The target is a CheW-like domain-containing protein from Hyphomicrobiales, possibly a single domain of it: MDSVSSLLVFVVTINGETFGLPIEHVRTVFRVIDVTPVPLAPPYVVGLINLRGKILTAVSLRQRLGLPTDTVNNAFAVCLKYEDEDFALIVDTVRDVVEVREADRLPASPHIADARAQLTLSIYRQGETLLPVLDIAKTVLAGTAAQAA

The starting binder is a helical miniprotein of 79 residues: GSILDFAKERYEEVAEKYPEVKDNLAELVQRIEEEGADDPEEVYDLYEEIAEGIESYRKKLLLRMQVVLINIAYEHDNQ

Predicted complex (target, then binder):
Amino acid sequence: MDSVSSLLVFVVTINGETFGLPIEHVRTVFRVIDVTPVPLAPPYVVGLINLRGKILTAVSLRQRLGLPTDTVNNAFAVCLKYEDEDFALIVDTVRDVVEVREADRLPASPHIADARAQLTLSIYRQGETLLPVLDIAKTVLAGTAAQAA
Amino acid sequence: GSILDFAKERYEEVAEKYPEVKDNLAELVQRIEEEGADDPEEVYDLYEEIAEGIESYRKKLLLRMQVVLINIAYEHDNQ
């Protein structure tokens, strides 16, 4: 009856908007310096990053969300691990870890399928604002777009 | 600011918010000071050593995220 289920998320921003990443996938964060382009990759794959010998597929969250692209030298990459693959999710800024509770989860919205809705695992109320929590697989993998629930 | 300064600030913020990792974070701060860790890679290495003694997956994740946040604060201040 009084059981509380919660999720820890790492908060990032894109274009001034906040998003949560479930922390179990987050390995580290680093400032983006060198990205090796991959000419045949989808536009949201900005290239490859060599982090101390580990090759990370660099995914632009801005482009994944269909937002205007800025070439900013101060961008950050969140190093994510999903099913034994390493990705670098490029974001504008990083914030803090927050705990979201199931009691604060909002009902599913009857959205038309846009990029933001397709990438969102769940949405939580944070005081007067909303925190969409991203589905890591849908965010970093190209082949899962047809699996929208 | 120094990595030690940011680590101490992080400890003060976290001790009340996530008390389950208070002692582990205090240990990290102590190790940073004793070993003179002054870059993010050294702090992450210290975390890995401390994490070997932690059985709780939740505690490991929470502590790792504090290390990430310490390193981000340091890099913002020194860039």

The site lies mainly on the target's strands. It offers nonpolar side chains, including Leu8, Phe10, Val94 and Val97, alongside Ile23 and Glu24 in a helix, the stretch from Val26 to Arg31, and Arg52 in a loop.

All structures and outcomes here are computed from predicted interfaces, not measured. Each variant is built on and compared with the reference, the best design so far. At first this is the starting binder, which has no reliable modelled position on the target.

## Variant 1: M65F and L69Y

Should M65F and L69Y be made, recognition of the target is predicted to deteriorate. Both put aromatic rings in place of aliphatic side chains on binder helix 4. Neither design docks convincingly, so no contact accounts for the loss.

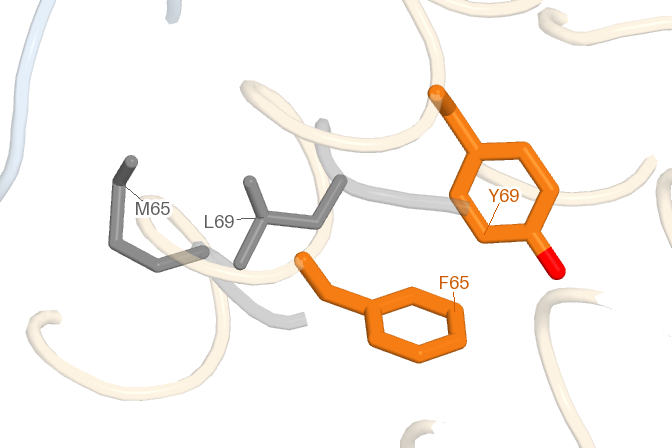
M65F and L69Y, with the old binder overlaid on the new pose and no target residue near enough to draw; close-ups show old side chains gray, new ones orange and target residues blue. These views use one predicted model apiece and draw its polar contacts as dashes; the description keeps to bonds found in a majority of the models.

## Variant 2: K17E and L69Y

When it comes to K17E with L69Y, predicted binding gets worse. The first reverses a charge on binder helix 1, and the second enlarges a side chain on helix 4. Placement remains uncertain, and their effects cannot be separated.

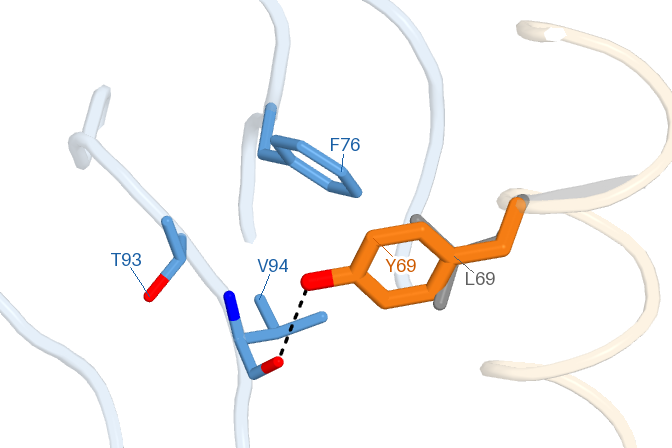
L69Y with target Phe76, Thr93 and Val94, the old binder overlaid on the new pose.

## Variant 3: Y57W

The sequence containing Y57W is expected to bind about as tightly as the reference, which stays. A larger aromatic ring at this position on helix 4 does not settle the binder on the target.

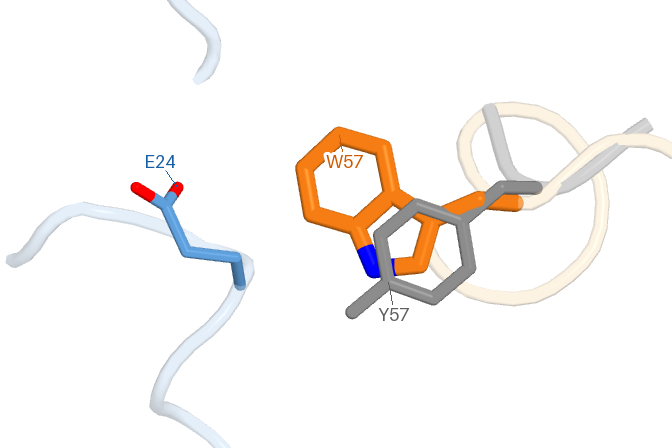
Y57W with target Glu24.

## Variant 4: R64M

With R64M, binding drops in the model. Methionine keeps much of arginine's length on helix 4 but lacks its charge and hydrogen-bond donors. These may matter, although no dependable geometry identifies a partner for them.

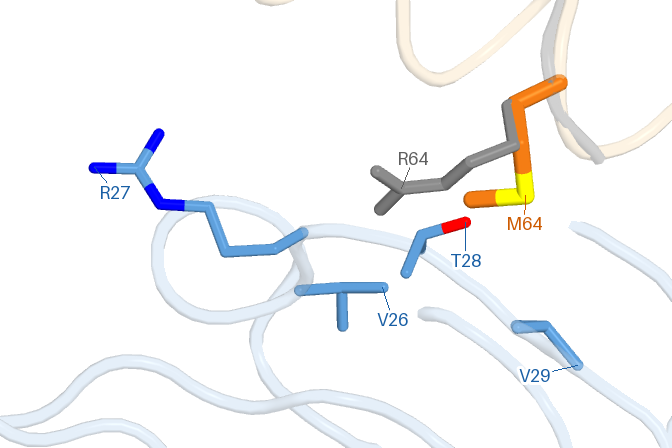
R64M with target Val26 to Val29, the old binder overlaid on the new pose.

## Variant 5: Y44R and E75M

All told, the variant with Y44R and E75M is predicted to bind more weakly. Helix 3 trades a ring for a positive charge, while helix 4 loses a negative one. The binder still lacks a defined position, leaving the cause open.

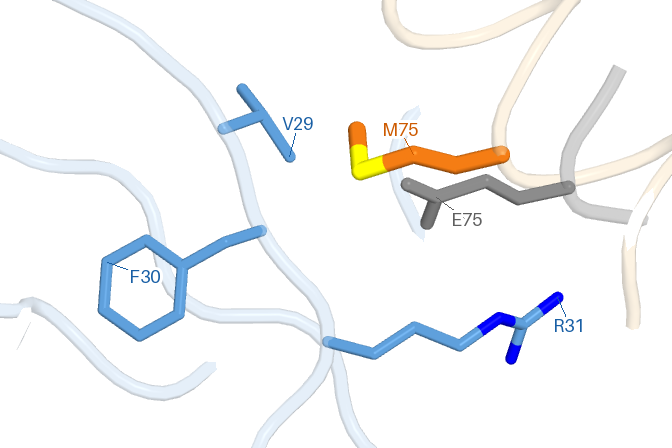
E75M with target Val29, Phe30 and Arg31.

## Variant 6: R10N and L69Y

Carrying R10N and L69Y, the modelled complex appears less stable than the reference. R10N removes a charge from helix 1. Tyr69 has now accompanied several different substitutions in weaker designs, which casts suspicion on it without isolating its effect.

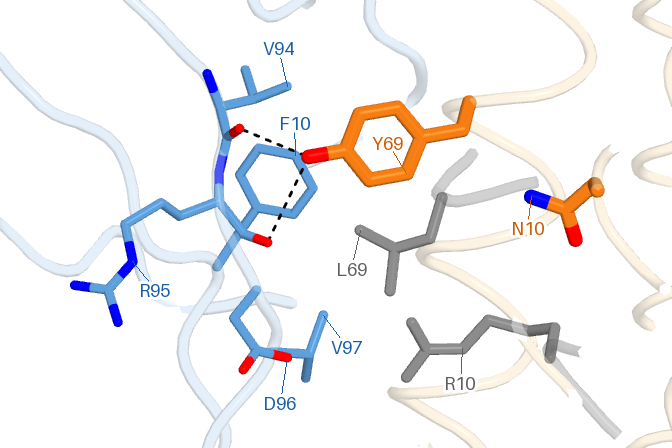
L69Y and R10N with target Phe10 and Val94 to Val97.

## Variant 7: L61F

Should L61F be made, predicted recognition deteriorates. This position on helix 4 stays hydrophobic but acquires a larger, flat side chain. Shape may be the difficulty, though the docking is too uncertain to show it.

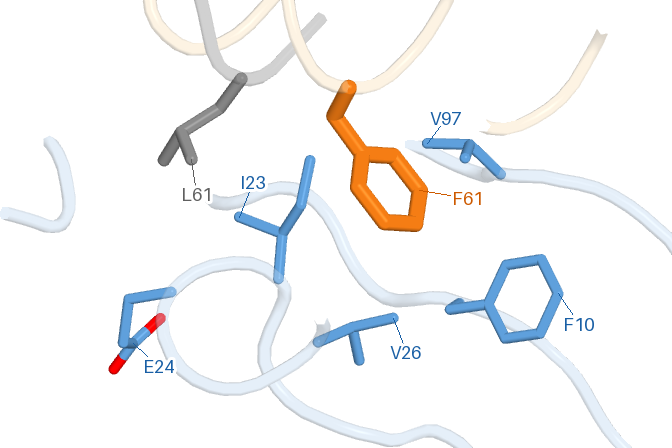
L61F with target Phe10, Ile23, Glu24, Val26 and Val97.

## Variant 8: L62M and R64W

As for L62M with R64W, computed binding gets worse. Helix 4 gains a flexible methionine and exchanges arginine for a bulky indole. Losing Arg64 is a feature shared with variant 4, but there are no trustworthy contacts to compare.

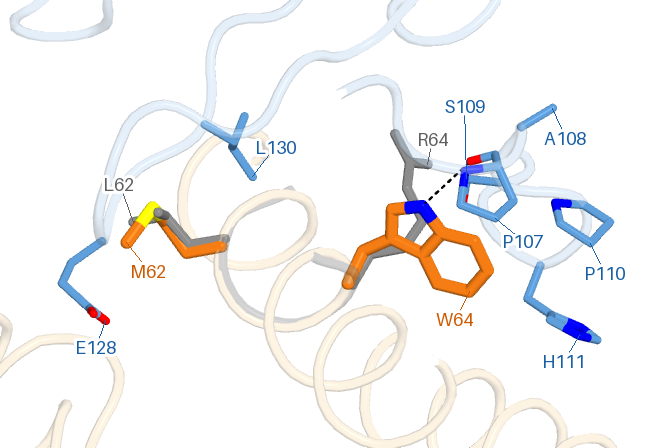
R64W and L62M with target Pro107 to His111, Glu128 and Leu130, the old binder overlaid on the new pose.

## Variant 9: R64W and M65R

The sequence containing R64W and M65R is expected to bind more loosely. The pair effectively moves arginine one place along helix 4, pointing it about a hundred degrees away. Keeping the net charge is not enough, and the binder remains poorly located.

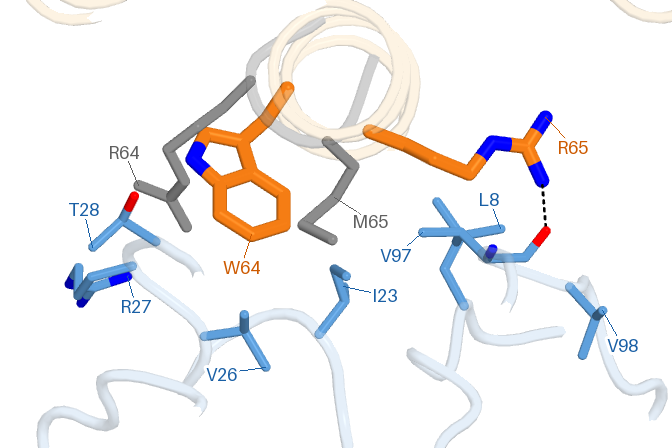
R64W and M65R with target Leu8, Ile23, Val26 to Thr28, Val97 and Val98.

## Variant 10: H76K and N78Q

With H76K and N78Q, modelled binding rises, and this variant becomes the reference. For the first time the binder takes a well-defined position, with helix 4 lying against the site.

Binder Lys76 rests on target Val94, plausibly through the hydrocarbon part of its long side chain. Gln78 makes no consistent contact. That suggests a greater role for Lys76, but neither substitution is tested alone.

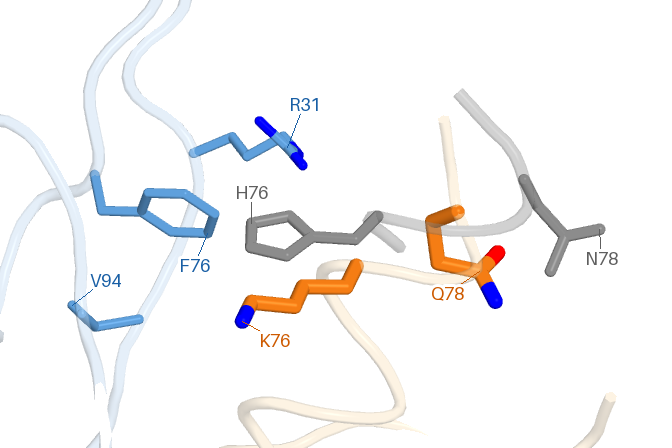
H76K and N78Q with target Arg31, Phe76 and Val94.

## Variant 11: L69Y

All told, the L69Y variant is predicted to bind far more weakly. In the reference, binder Leu69 lies against target Asp96 and Val97; with tyrosine, the defined binding mode disappears. A long, rigid phenol probably cannot fit where leucine meets the strand, which agrees with the earlier variants containing it.

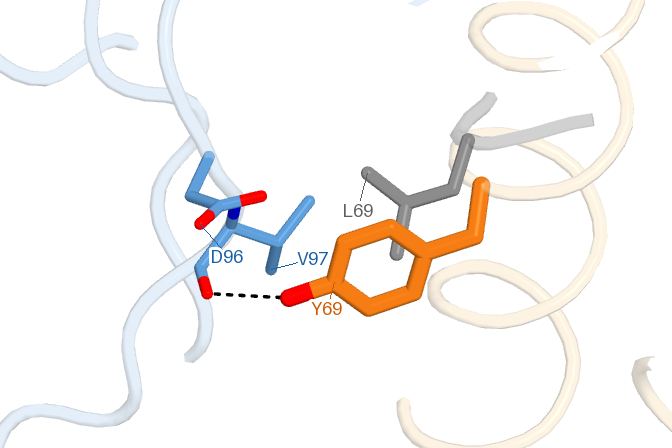
L69Y with target Asp96 and Val97.

## Variant 12: R64L

Carrying R64L, the computed complex appears far less stable than the reference. Binder Arg64 touches target Ile23 and Glu24 and hydrogen-bonds to the backbone of Val26. With leucine, the binder no longer docks reliably.

Leucine, methionine and tryptophan all lack arginine's guanidinium group, and every variant placing them here fares worse. The position seems to need a hydrogen-bond donor at the end of a long, flexible arm.

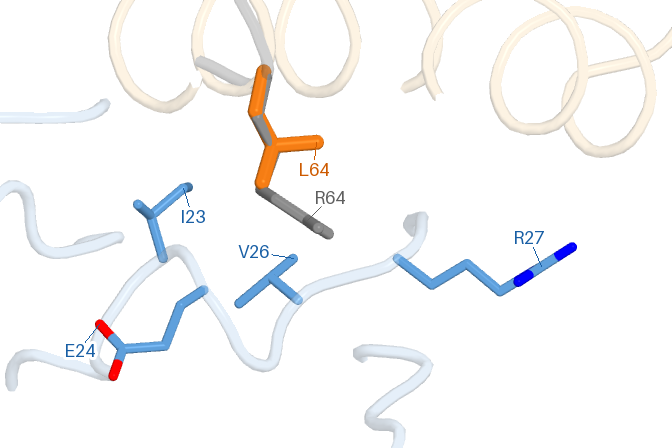
R64L with target Ile23, Glu24, Val26 and Arg27, the variant overlaid on the earlier design's pose.

## Variant 13: M65K

Should M65K be made, recognition is predicted to improve greatly, and this variant becomes the reference. Like the methionine it replaces, binder Lys65 lies against target Leu8 and Val97. Elsewhere, binder Glu75 gains a backbone hydrogen bond to target Arg31, while binder Val68 loses contact with target Ile23 and Val26.

These changes do not readily explain so large a gain. Lysine may suit the spot by keeping a slender hydrocarbon chain while adding a polar tip. The earlier phenylalanine and arginine came with other substitutions, so they offer no clean comparison.

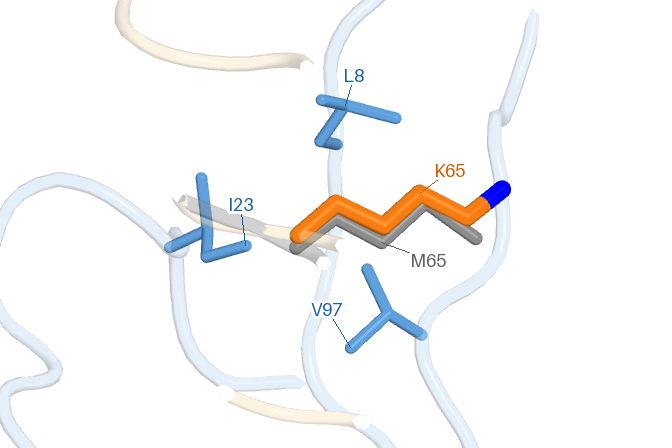
M65K with target Leu8, Ile23 and Val97.

## Variant 14: E48F and L61E

When it comes to E48F with L61E, predicted binding gets far worse. Binder Glu48, on helix 3, forms a salt bridge with target Arg27, and binder Leu61 leans on target Glu24. Neither replacement keeps a steady contact. The binder shifts, parting its Asp39 from target Arg52 and its Arg64 from target Ile23 and Glu24.

Phenylalanine cannot form the salt bridge, and Glu61 would bring like charge near Glu24. Either change, or both, could be responsible.

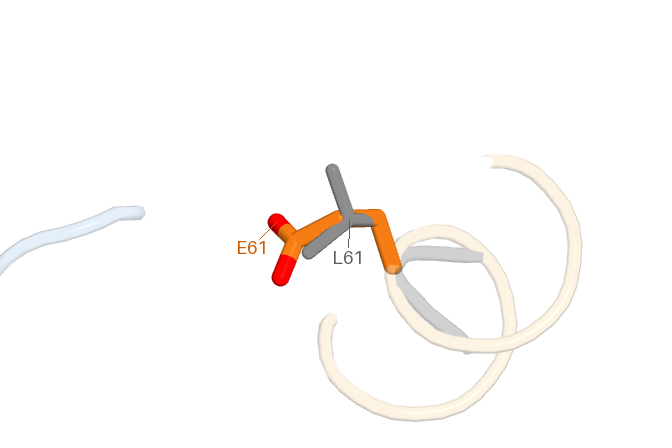
L61E, with the old binder overlaid on the new pose and no target residue near enough to draw.

## Variant 15: N71S

The sequence containing N71S is expected to bind more tightly, and it becomes the reference. Binder Asn71, on helix 4, hydrogen-bonds to target Thr28. Serine instead nestles against Thr28 and hydrogen-bonds to the backbone of Val29.

Binder Pro40 and Glu41 now reach Thr28 as well, with Glu41 forming a hydrogen bond to it. The smaller side chain may leave room for helix 3 to approach while keeping a polar link to the strand.

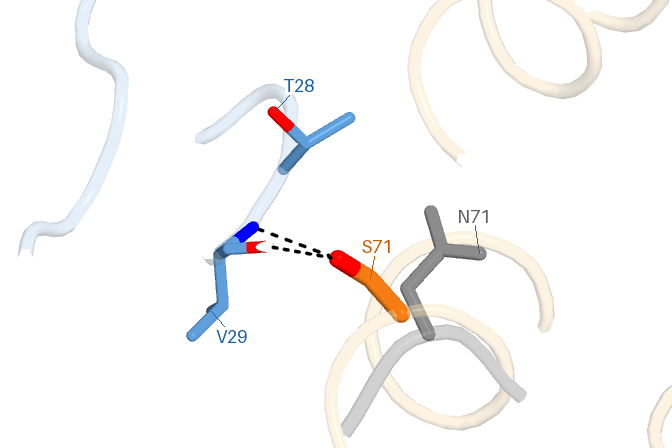
N71S with target Thr28 and Val29.

## Variant 16: E41M and E75L

With E41M and E75L, modelled binding holds about steady, and the reference is kept. Binder Met41 retains contact with target Leu51 and Arg52 and adds Lys54, but gives up the salt bridge to Arg27 and the hydrogen bond to Thr28. Binder Leu75 still touches target Val29 and Phe30 and adds Phe76. Its backbone bond to Arg31 survives, while the glutamate side chain's bond is lost.

Other binder residues appear to compensate: Glu48 pairs with target Arg27, and the Pro40 backbone bonds to Thr28, although some packing by Pro40, Arg64 and Val68 is lost. Gains and losses may roughly cancel.

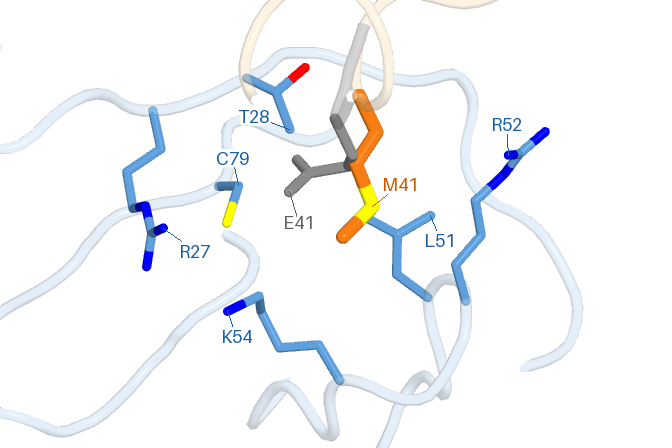
E41M with target Arg27, Thr28, Leu51, Arg52, Lys54 and Cys79.

## The resulting interface

The best design is variant 15, which carries M65K, N71S, H76K and N78Q: GSILDFAKERYEEVAEKYPEVKDNLAELVQRIEEEGADDPEEVYDLYEEIAEGIESYRKKLLLRKQVVLISIAYEKDQQ

It has a confidently modelled interface and is predicted to bind far better than the starting binder.

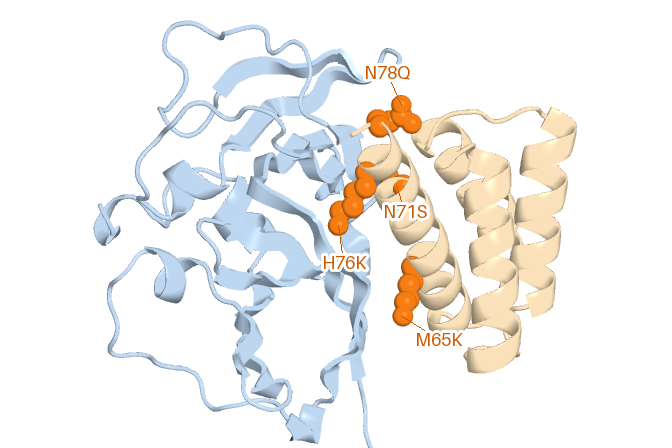
The whole final complex, with the target pale blue, the binder pale orange and side chains that differ from the start as orange spheres.

The predictions favor a helix that combines aliphatic packing with hydrogen bonds to the target's backbone. At its center, binder Val68, Leu69 and Ile72 together cover target Phe10, Ile23, Val26, Val94 and Val97. Of these binder residues only Leu69 is varied, and it is preferred to tyrosine.

Around them, long basic side chains supply both packing and polar bonds. In the final model, binder Arg64 bonds to the backbone of target Val26, Lys65 to that of Val97, and Lys76 to that of Val94. Position 71 favors the small, polar serine beside target Thr28 and Val29.

At the edges, binder Arg58 pairs with target Glu99, and binder Glu41 with target Arg27. Glutamates 41 and 75 can be exchanged together for methionine and leucine with little predicted change, although an acid on helix 3 still meets Arg27.

The predictions argue against nonpolar replacements for Arg64, tyrosine at 69 and, less certainly, phenylalanine at 61. They also disfavor removing the acid at 48 while placing one at 61, next to the target's Glu24.